The target is an HNH endonuclease signature motif containing protein from Enterococcus faecalis.

Target sequence: MITQERLKELLEYNPETGQFTNKILRGRLKVGAFAGTLRSDGYIQIRLDKKAYYAQQLAFLYMTGKLPEEVDHINRVRSDNRWVNLRESNRQENSRNRKS

Starting nanobody, numbered sequentially along the chain: EVQLLESGGGLVQAGDSLRLSCAASGRTSSTKIMGWFRQAPGKEREFVAAILWIGGIAYYADSVKGRFTISRDNAKNTVYLQMNSLKPEDTAIYYCAASKGSFYTSINEEEYYDYWGQGTQVTVSS

Modelled complex:
Amino acid sequence: MITQERLKELLEYNPETGQFTNKILRGRLKVGAFAGTLRSDGYIQIRLDKKAYYAQQLAFLYMTGKLPEEVDHINRVRSDNRWVNLRESNRQENSRNRKS
Amino acid sequence: EVQLLESGGGLVQAGDSLRLSCAASGRTSSTKIMGWFRQAPGKEREFVAAILWIGGIAYYADSVKGRFTISRDNAKNTVYLQMNSLKPEDTAIYYCAASKGSFYTSINEEEYYDYWGQGTQVTVSS
Repeated sequence: MITQERLKELLEYNPETGQFTNKILRGRLKVGAFAGTLRSDGYIQIRLDKKAYYAQQLAFLYMTGKLPEEVDHINRVRSDNRWVNLRESNRQENSRNRKS
Repeated sequence: EVQLLESGGGLVQAGDSLRLSCAASGRTSSTKIMGWFRQAPGKEREFVAAILWIGGIAYYADSVKGRFTISRDNAKNTVYLQMNSLKPEDTAIYYCAASKGSFYTSINEEEYYDYWGQGTQVTVSS
């Protein structure tokens, strides 16, 4: 599991755009290159230290220091990782969505 | 195969606006990202902007943020680059590009893109 400190060594997160950029040369990725790959399901995936992470999880780790179990995109656009668009899932919201 | 057809280039004065268009045709269903690169005389081709096909999230080079806007029309498979407050250093051949995605490169890199247009010249006089 990546730490906040390690994450901040490797990437810069811009909470206004939701985007991560490389701070250091990593393999073929240059300093300043946008990190992440668009998955077929619409999420952005970022590989760090041979592990894959969802970009919304890394945004929470970057901003709060804790890696969340689940993150919701408020506007339901899975590639929109702006800080104001991210919310950690909670028990009450999940119970409400299951009620039929 | 995807074909990309650019239009809208020309000669303008500093401070002017210009809108580029890029229409995609052919087997476009696997395209995840479209964008623009530019190449000034004597320089390497550089990233300008890109937009995701799903969700429409846009990425910009630092040199154009706040001045350029990329957008798309899903029904027409067309991407636009609105260029405002143009400067002489924006003078370049502008290339449209499209990608199926990659895990090993970044959207700012030419290797990320599978298909390229022929380019359209933008010249900004002082």

All structures and binding changes here are computational predictions, and none has been checked by measurement.

## Variant 1: S102N and T105D

In the binder's CDR3, Ser102 grazes target Thr37 and Thr105 grazes target Leu29. Swapping both is predicted to destabilize the complex severely. No reliable pose emerges. A charged aspartate beside a leucine may be costly, but either swap could be responsible. The starting design remains the parent sequence.

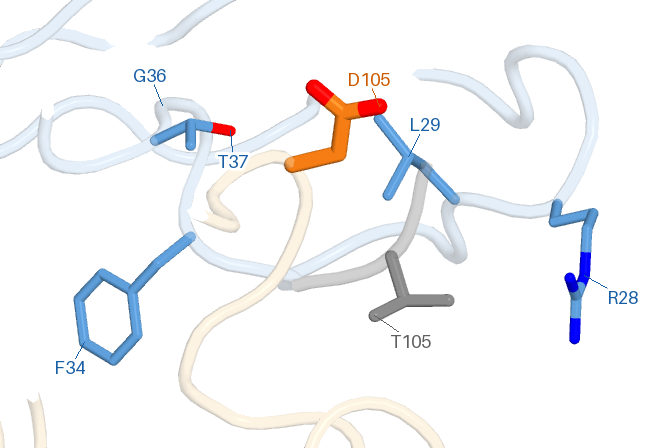
T105D overlaid on the parent's pose near target Leu29 and Phe34, with the old side chain gray, the new one orange and target residues blue. These views use one predicted model apiece and draw its polar contacts as dashes; the text goes by what most predictions agree on, which may be fewer bonds.

## Variant 2: Y104L and Y112F

Both sites are in CDR3: Tyr104 brushes target Arg28, while Tyr112 has no lasting target contact. Predicted affinity rises, and this becomes the parent sequence.

The pose shifts. Leu104 packs against target Gly36 and Ile44 and forms a backbone hydrogen bond with Gly36, while Phe112 still makes no steady contact. Binder Ser102 now lies against target Leu38 with a backbone hydrogen bond of its own, and binder Thr105 meets target Leu29. Binder Ser106 and Asn108 give up contacts with target Phe34. Leucine plausibly lets the two main chains pair up, though its effect is not separated from that of Y112F.

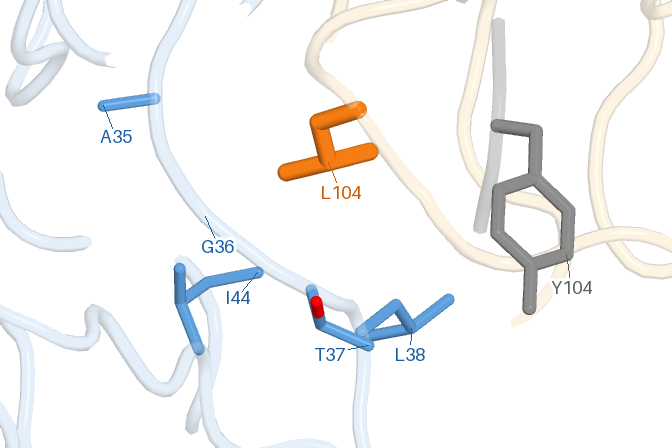
Y104L beside target Gly36 and Ile44, with the old binder overlaid on the new pose.

## Variant 3: S102T and F103I

Ser102 packs and pairs backbones with target Leu38, and its CDR3 neighbor Phe103 skims target Gly36 and Thr37. Predicted binding is essentially unchanged, so the parent stays. Both new residues keep the old contacts, and binder Leu104 adds one with target Thr37. Threonine probably fits because it is close to serine in size and the hydrogen bond uses the main chain.

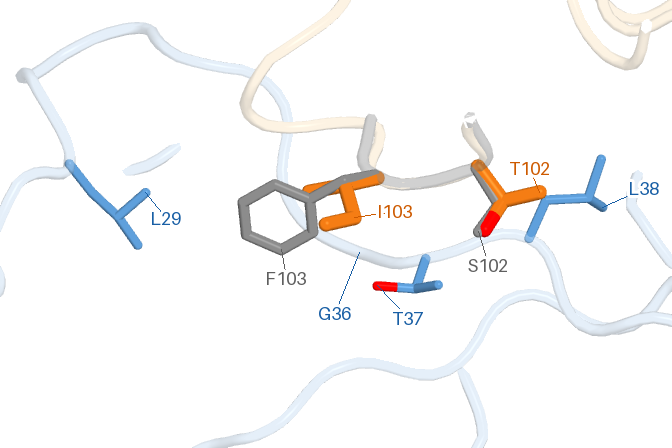
S102T and F103I alongside target Gly36, Thr37 and Leu38.

## Variant 4: S102R and L104W

These swaps replace the residues paired with target Leu38 and Gly36, respectively. The predicted effect is negative, and neither is kept. In a shifted pose, Arg102 only brushes target Thr37 and Trp104 rests on target Arg47. Both backbone hydrogen bonds vanish and binder Thr105 loses its packing, although binder Asn108 regains target Phe34. The larger side chains likely keep the loop from lying close.

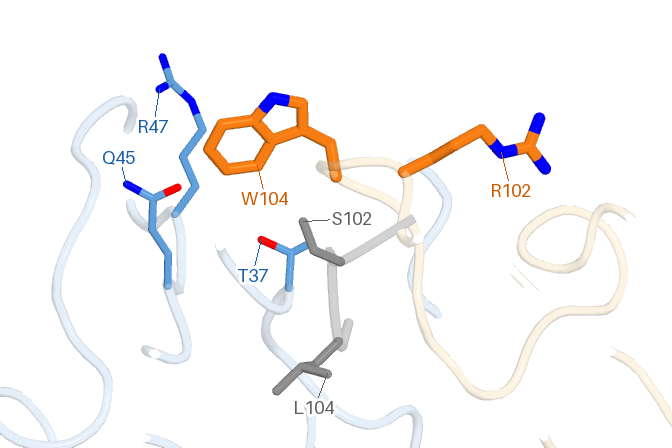
L104W and S102R near target Thr37, Gln45 and Arg47, with the old binder overlaid on the new pose.

## Variant 5: Y59F and L104V

Tyr59 in CDR2 lies against target Gln19 and Phe34, and Leu104 against target Gly36 and Ile44. Predicted binding is weaker, so the parent is retained. Phe59 keeps both partners, but Val104 has no steady contact. Valine may be too short to reach Ile44, though the missing tyrosine hydroxyl could also matter.

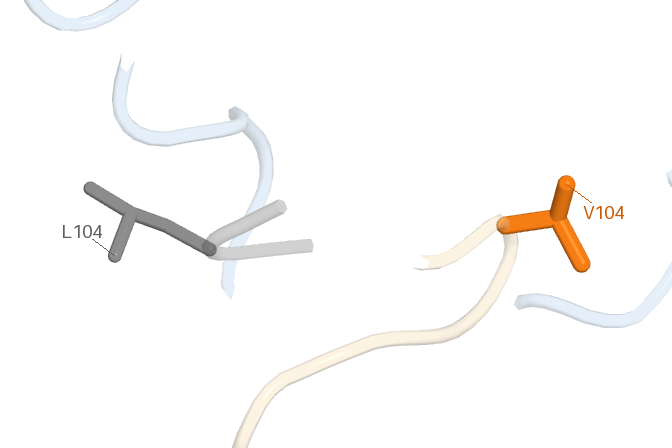
L104V, with the old binder overlaid on the new pose and no target residue near enough to draw.

## Variant 6: I57Y and S102W

Ile57 in CDR2 sits on target Ser79 and Asp80, while Ser102 sits on target Leu38. The pair is predicted to diminish binding sharply and is dropped. Without a dependable pose the cause is uncertain, but large aromatic rings could crowd either site.

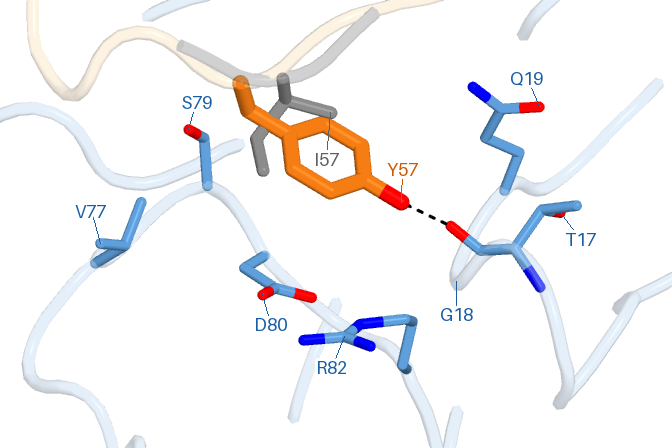
I57Y near target Gln19, Val77, Ser79 and Asp80.

## Variant 7: K32D and L104Y

Lys32 in CDR1 lightly touches target Leu38, and Leu104 holds target Gly36 and Ile44. Predicted affinity falls steeply, leaving the parent in place. The model finds no convincing pose. Restoring tyrosine presumably forfeits the leucine's packing, but the starting design has a pose with Tyr104, so the charge reversal may contribute too.

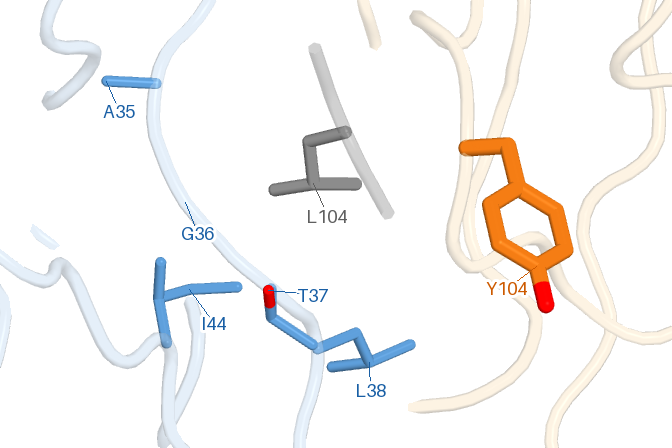
L104Y overlaid on the parent's pose near target Gly36, Leu38 and Ile44.

## Variant 8: G55L and Y59W

In CDR2, Gly55 just reaches target Val77 and Ser79, and Tyr59 contacts target Gln19 and Phe34. The predicted effect is strongly negative, and both swaps are discarded. No trustworthy pose is available. Glycine may permit a turn that leucine strains, or tryptophan may be too broad for its site.

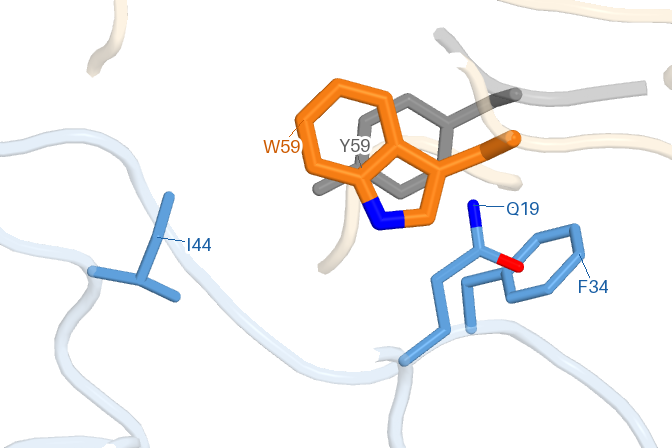
Y59W beside target Gln19, Phe34 and Ile44.

## Variant 9: I57V and F103R

Ile57 rests on target Ser79 and Asp80, while Phe103 has only glancing contact with target Gly36 and Thr37. Together the swaps are predicted to boost binding, and both enter the parent sequence. Val57 and Arg103 touch the same residues as before, so the contacts do not explain the gain.

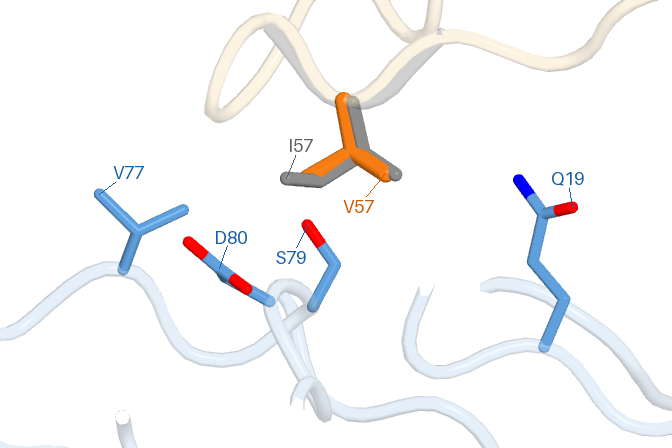
I57V beside target Val77, Ser79 and Asp80.

## Variant 10: G55Y and L104T

Gly55 is at the edge of target Val77 and Ser79, and Leu104 packs against target Gly36 and Ile44. Predicted binding is far weaker, and the parent stands. No pose is credible. Threonine is shorter and more polar than leucine, and tyrosine adds bulk where there was no side chain, so either might disrupt the fit.

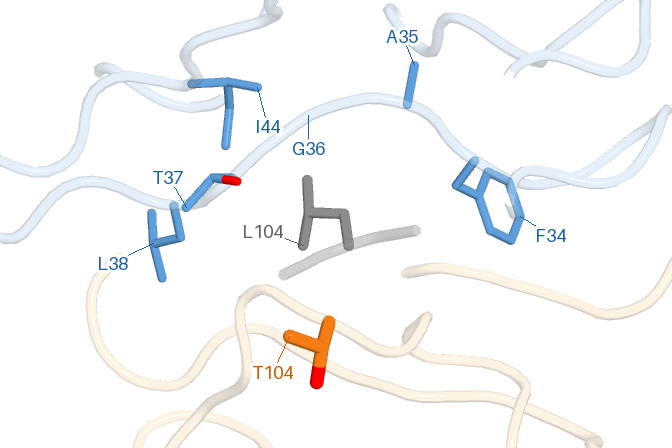
L104T overlaid on the parent's pose near target Phe34, Gly36 and Ile44.

## Variant 11: V57F and Y59G

Val57 contacts target Ser79 and Asp80, and Tyr59 covers target Gln19 and Phe34. This combination is predicted to destabilize the complex greatly and is set aside. The pose is unresolved, but glycine removes the ring that packed on Phe34, and phenylalanine may crowd position 57.

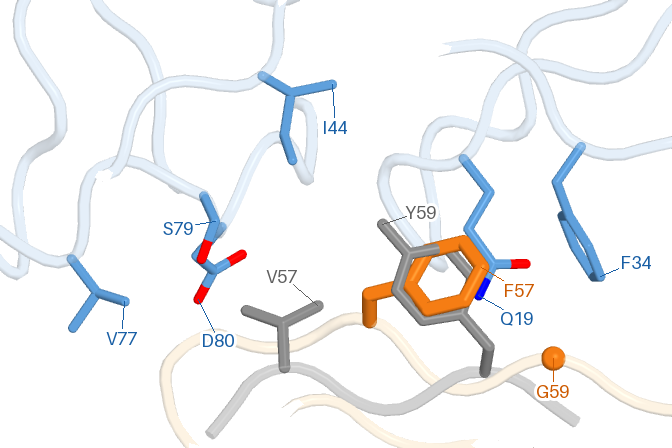
V57F and Y59G near target Gln19, Phe34, Ser79 and Asp80.

## Variant 12: T105W and N108D

In CDR3, Thr105 touches target Leu29 and Ala35 and pairs backbones with target Phe34. Asn108 has no persistent contact in the current parent. The swaps are predicted to stabilize the complex, and both are carried forward.

Trp105 keeps the backbone bond and packs on target Leu29 and Gly36, while Asp108 forms a salt bridge with target Lys30. Binder Ser102 gains another hydrogen bond to the backbone of target Leu38, and binder Leu104 picks up target Ala35. A broader nonpolar surface and a complementary charge could both help, and their shares are unknown.

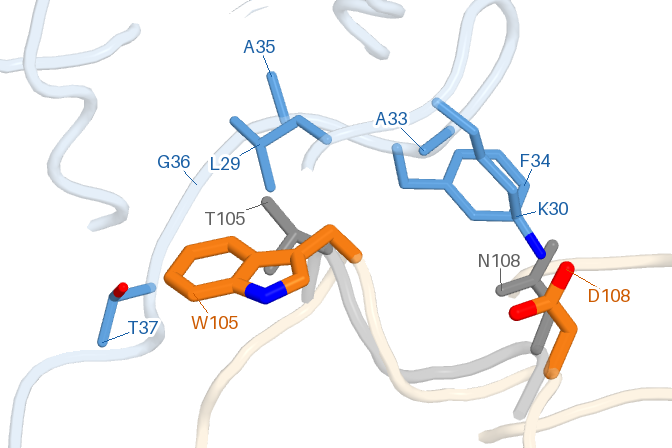
T105W and N108D near target Leu29, Lys30, Phe34 and Gly36.

## Variant 13: G55P and Y59N

Gly55 grazes target Val77 and Ser79, and Tyr59 spans target Gln19 and Phe34. Predicted affinity falls a long way, so neither swap stays.

The pose moves: Pro55 has no steady contact, Asn59 keeps only Phe34, and binder Val57 leaves target Ser79 and Asp80. Binder Leu52 trades target Leu38 for Phe34, while binder Trp53 settles on target Leu38 and Ile44. A stiffer backbone or the lost ring may displace CDR2.

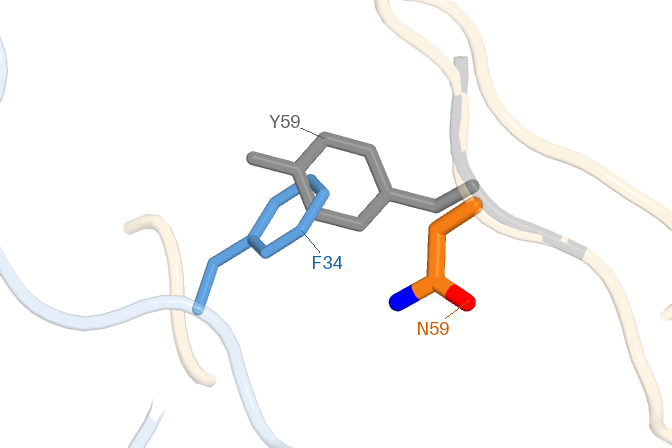
Y59N beside target Phe34, with the old binder overlaid on the new pose.

## Variant 14: V57I and S102N

Val57 sits on target Ser79 and Asp80, and Ser102 packs and hydrogen bonds with target Leu38. The predicted effect is about neutral, and the parent is kept. Ile57 adds target Val77, and Asn102 preserves all of serine's contacts.

Tolerating asparagine here casts suspicion on T105D in variant 1, although that parent was different. Likewise, restoring isoleucine at no evident cost hints that F103R mattered in variant 9, without proving it.

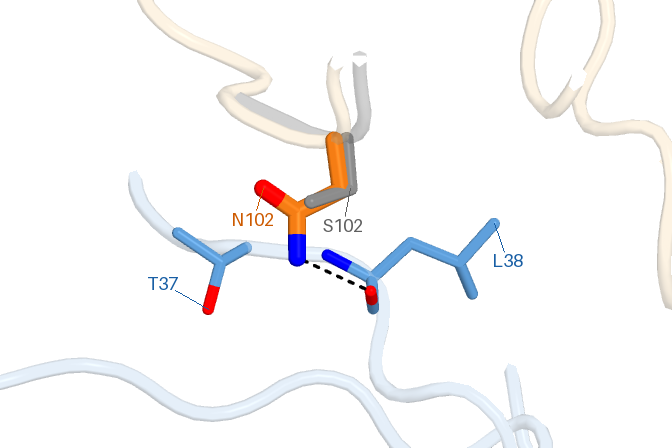
S102N beside target Thr37 and Leu38.

## Variant 15: Y59F and L104I

Tyr59 contacts target Gln19 and Phe34. Leu104 now packs against target Phe34, Ala35, Gly36 and Ile44 and pairs backbones with Gly36. The swaps are predicted to diminish binding and are not adopted.

Phe59 keeps its partners. Ile104 holds the backbone bond but exchanges Phe34 for target Thr37 and Leu38. Binder Trp105 switches its backbone bond from Phe34 to Gly36 and stops packing on Gly36. Branching next to the backbone may unsettle the loop, but Y59F is present here as in variant 5 and could explain either loss.

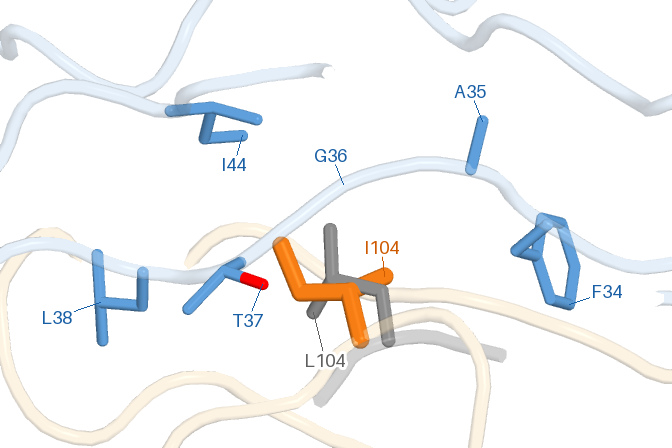
L104I among target Phe34, Gly36, Leu38 and Ile44.

## Variant 16: L52I and Y59I

In CDR2, Leu52 leans on target Leu38, and Tyr59 on target Gln19 and Phe34. Predicted binding is weaker, and the parent remains. Both isoleucines keep those partners, but binder Ser102 loses its extra hydrogen bond to Leu38 and binder Leu104 loses target Ala35. The altered shapes may loosen the neighboring CDR3.

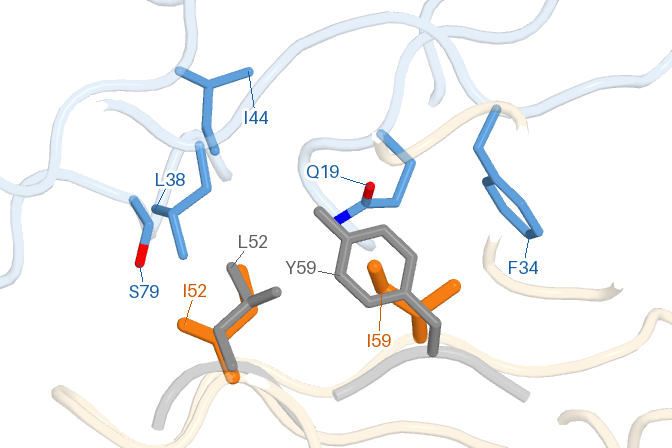
Y59I and L52I near target Gln19, Phe34 and Leu38.

## The overall best and what the predictions favor

Variant 12 is the best design, carrying I57V, F103R, Y104L, T105W, N108D and Y112F. Its predicted binding is much stronger than the starting design's, and its interface is modelled with confidence.

Final sequence: EVQLLESGGGLVQAGDSLRLSCAASGRTSSTKIMGWFRQAPGKEREFVAAILWIGGVAYYADSVKGRFTISRDNAKNTVYLQMNSLKPEDTAIYYCAASKGSRLWSIDEEEFYDYWGQGTQVTVSS

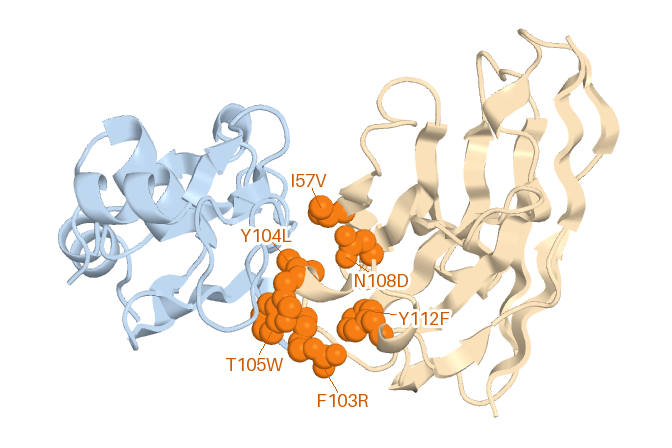
The final complex, with the target pale blue, the binder pale orange and side chains that differ from the start as orange spheres.

The predictions favor a CDR3 lying close along target Phe34 to Leu38, held by backbone hydrogen bonds from binder positions 102, 104 and 105. Position 102 suits a compact polar residue such as serine, threonine or asparagine. Position 104 favors leucine, reaching target Ile44. Tryptophan at 105, against target Leu29, and aspartate at 108, opposite target Lys30, do well together. Binder Ile107 adds nonpolar contact with target Phe34, and the lightly engaged position 103 accepts arginine.

In CDR2, the favored set is Leu52 on target Leu38, valine or isoleucine at 57 on target Ser79 and Asp80, and Tyr59 on target Gln19 and Phe34, with the backbone of binder Ala58 hydrogen bonding to Gln19.

The predictions argue against replacing binder Gly55, Tyr59 or Leu104, against aromatics at 57 or bulky residues at 102, and more tentatively against aspartate at 32 or 105. Every swap comes paired with another, so these single-position preferences are inferences.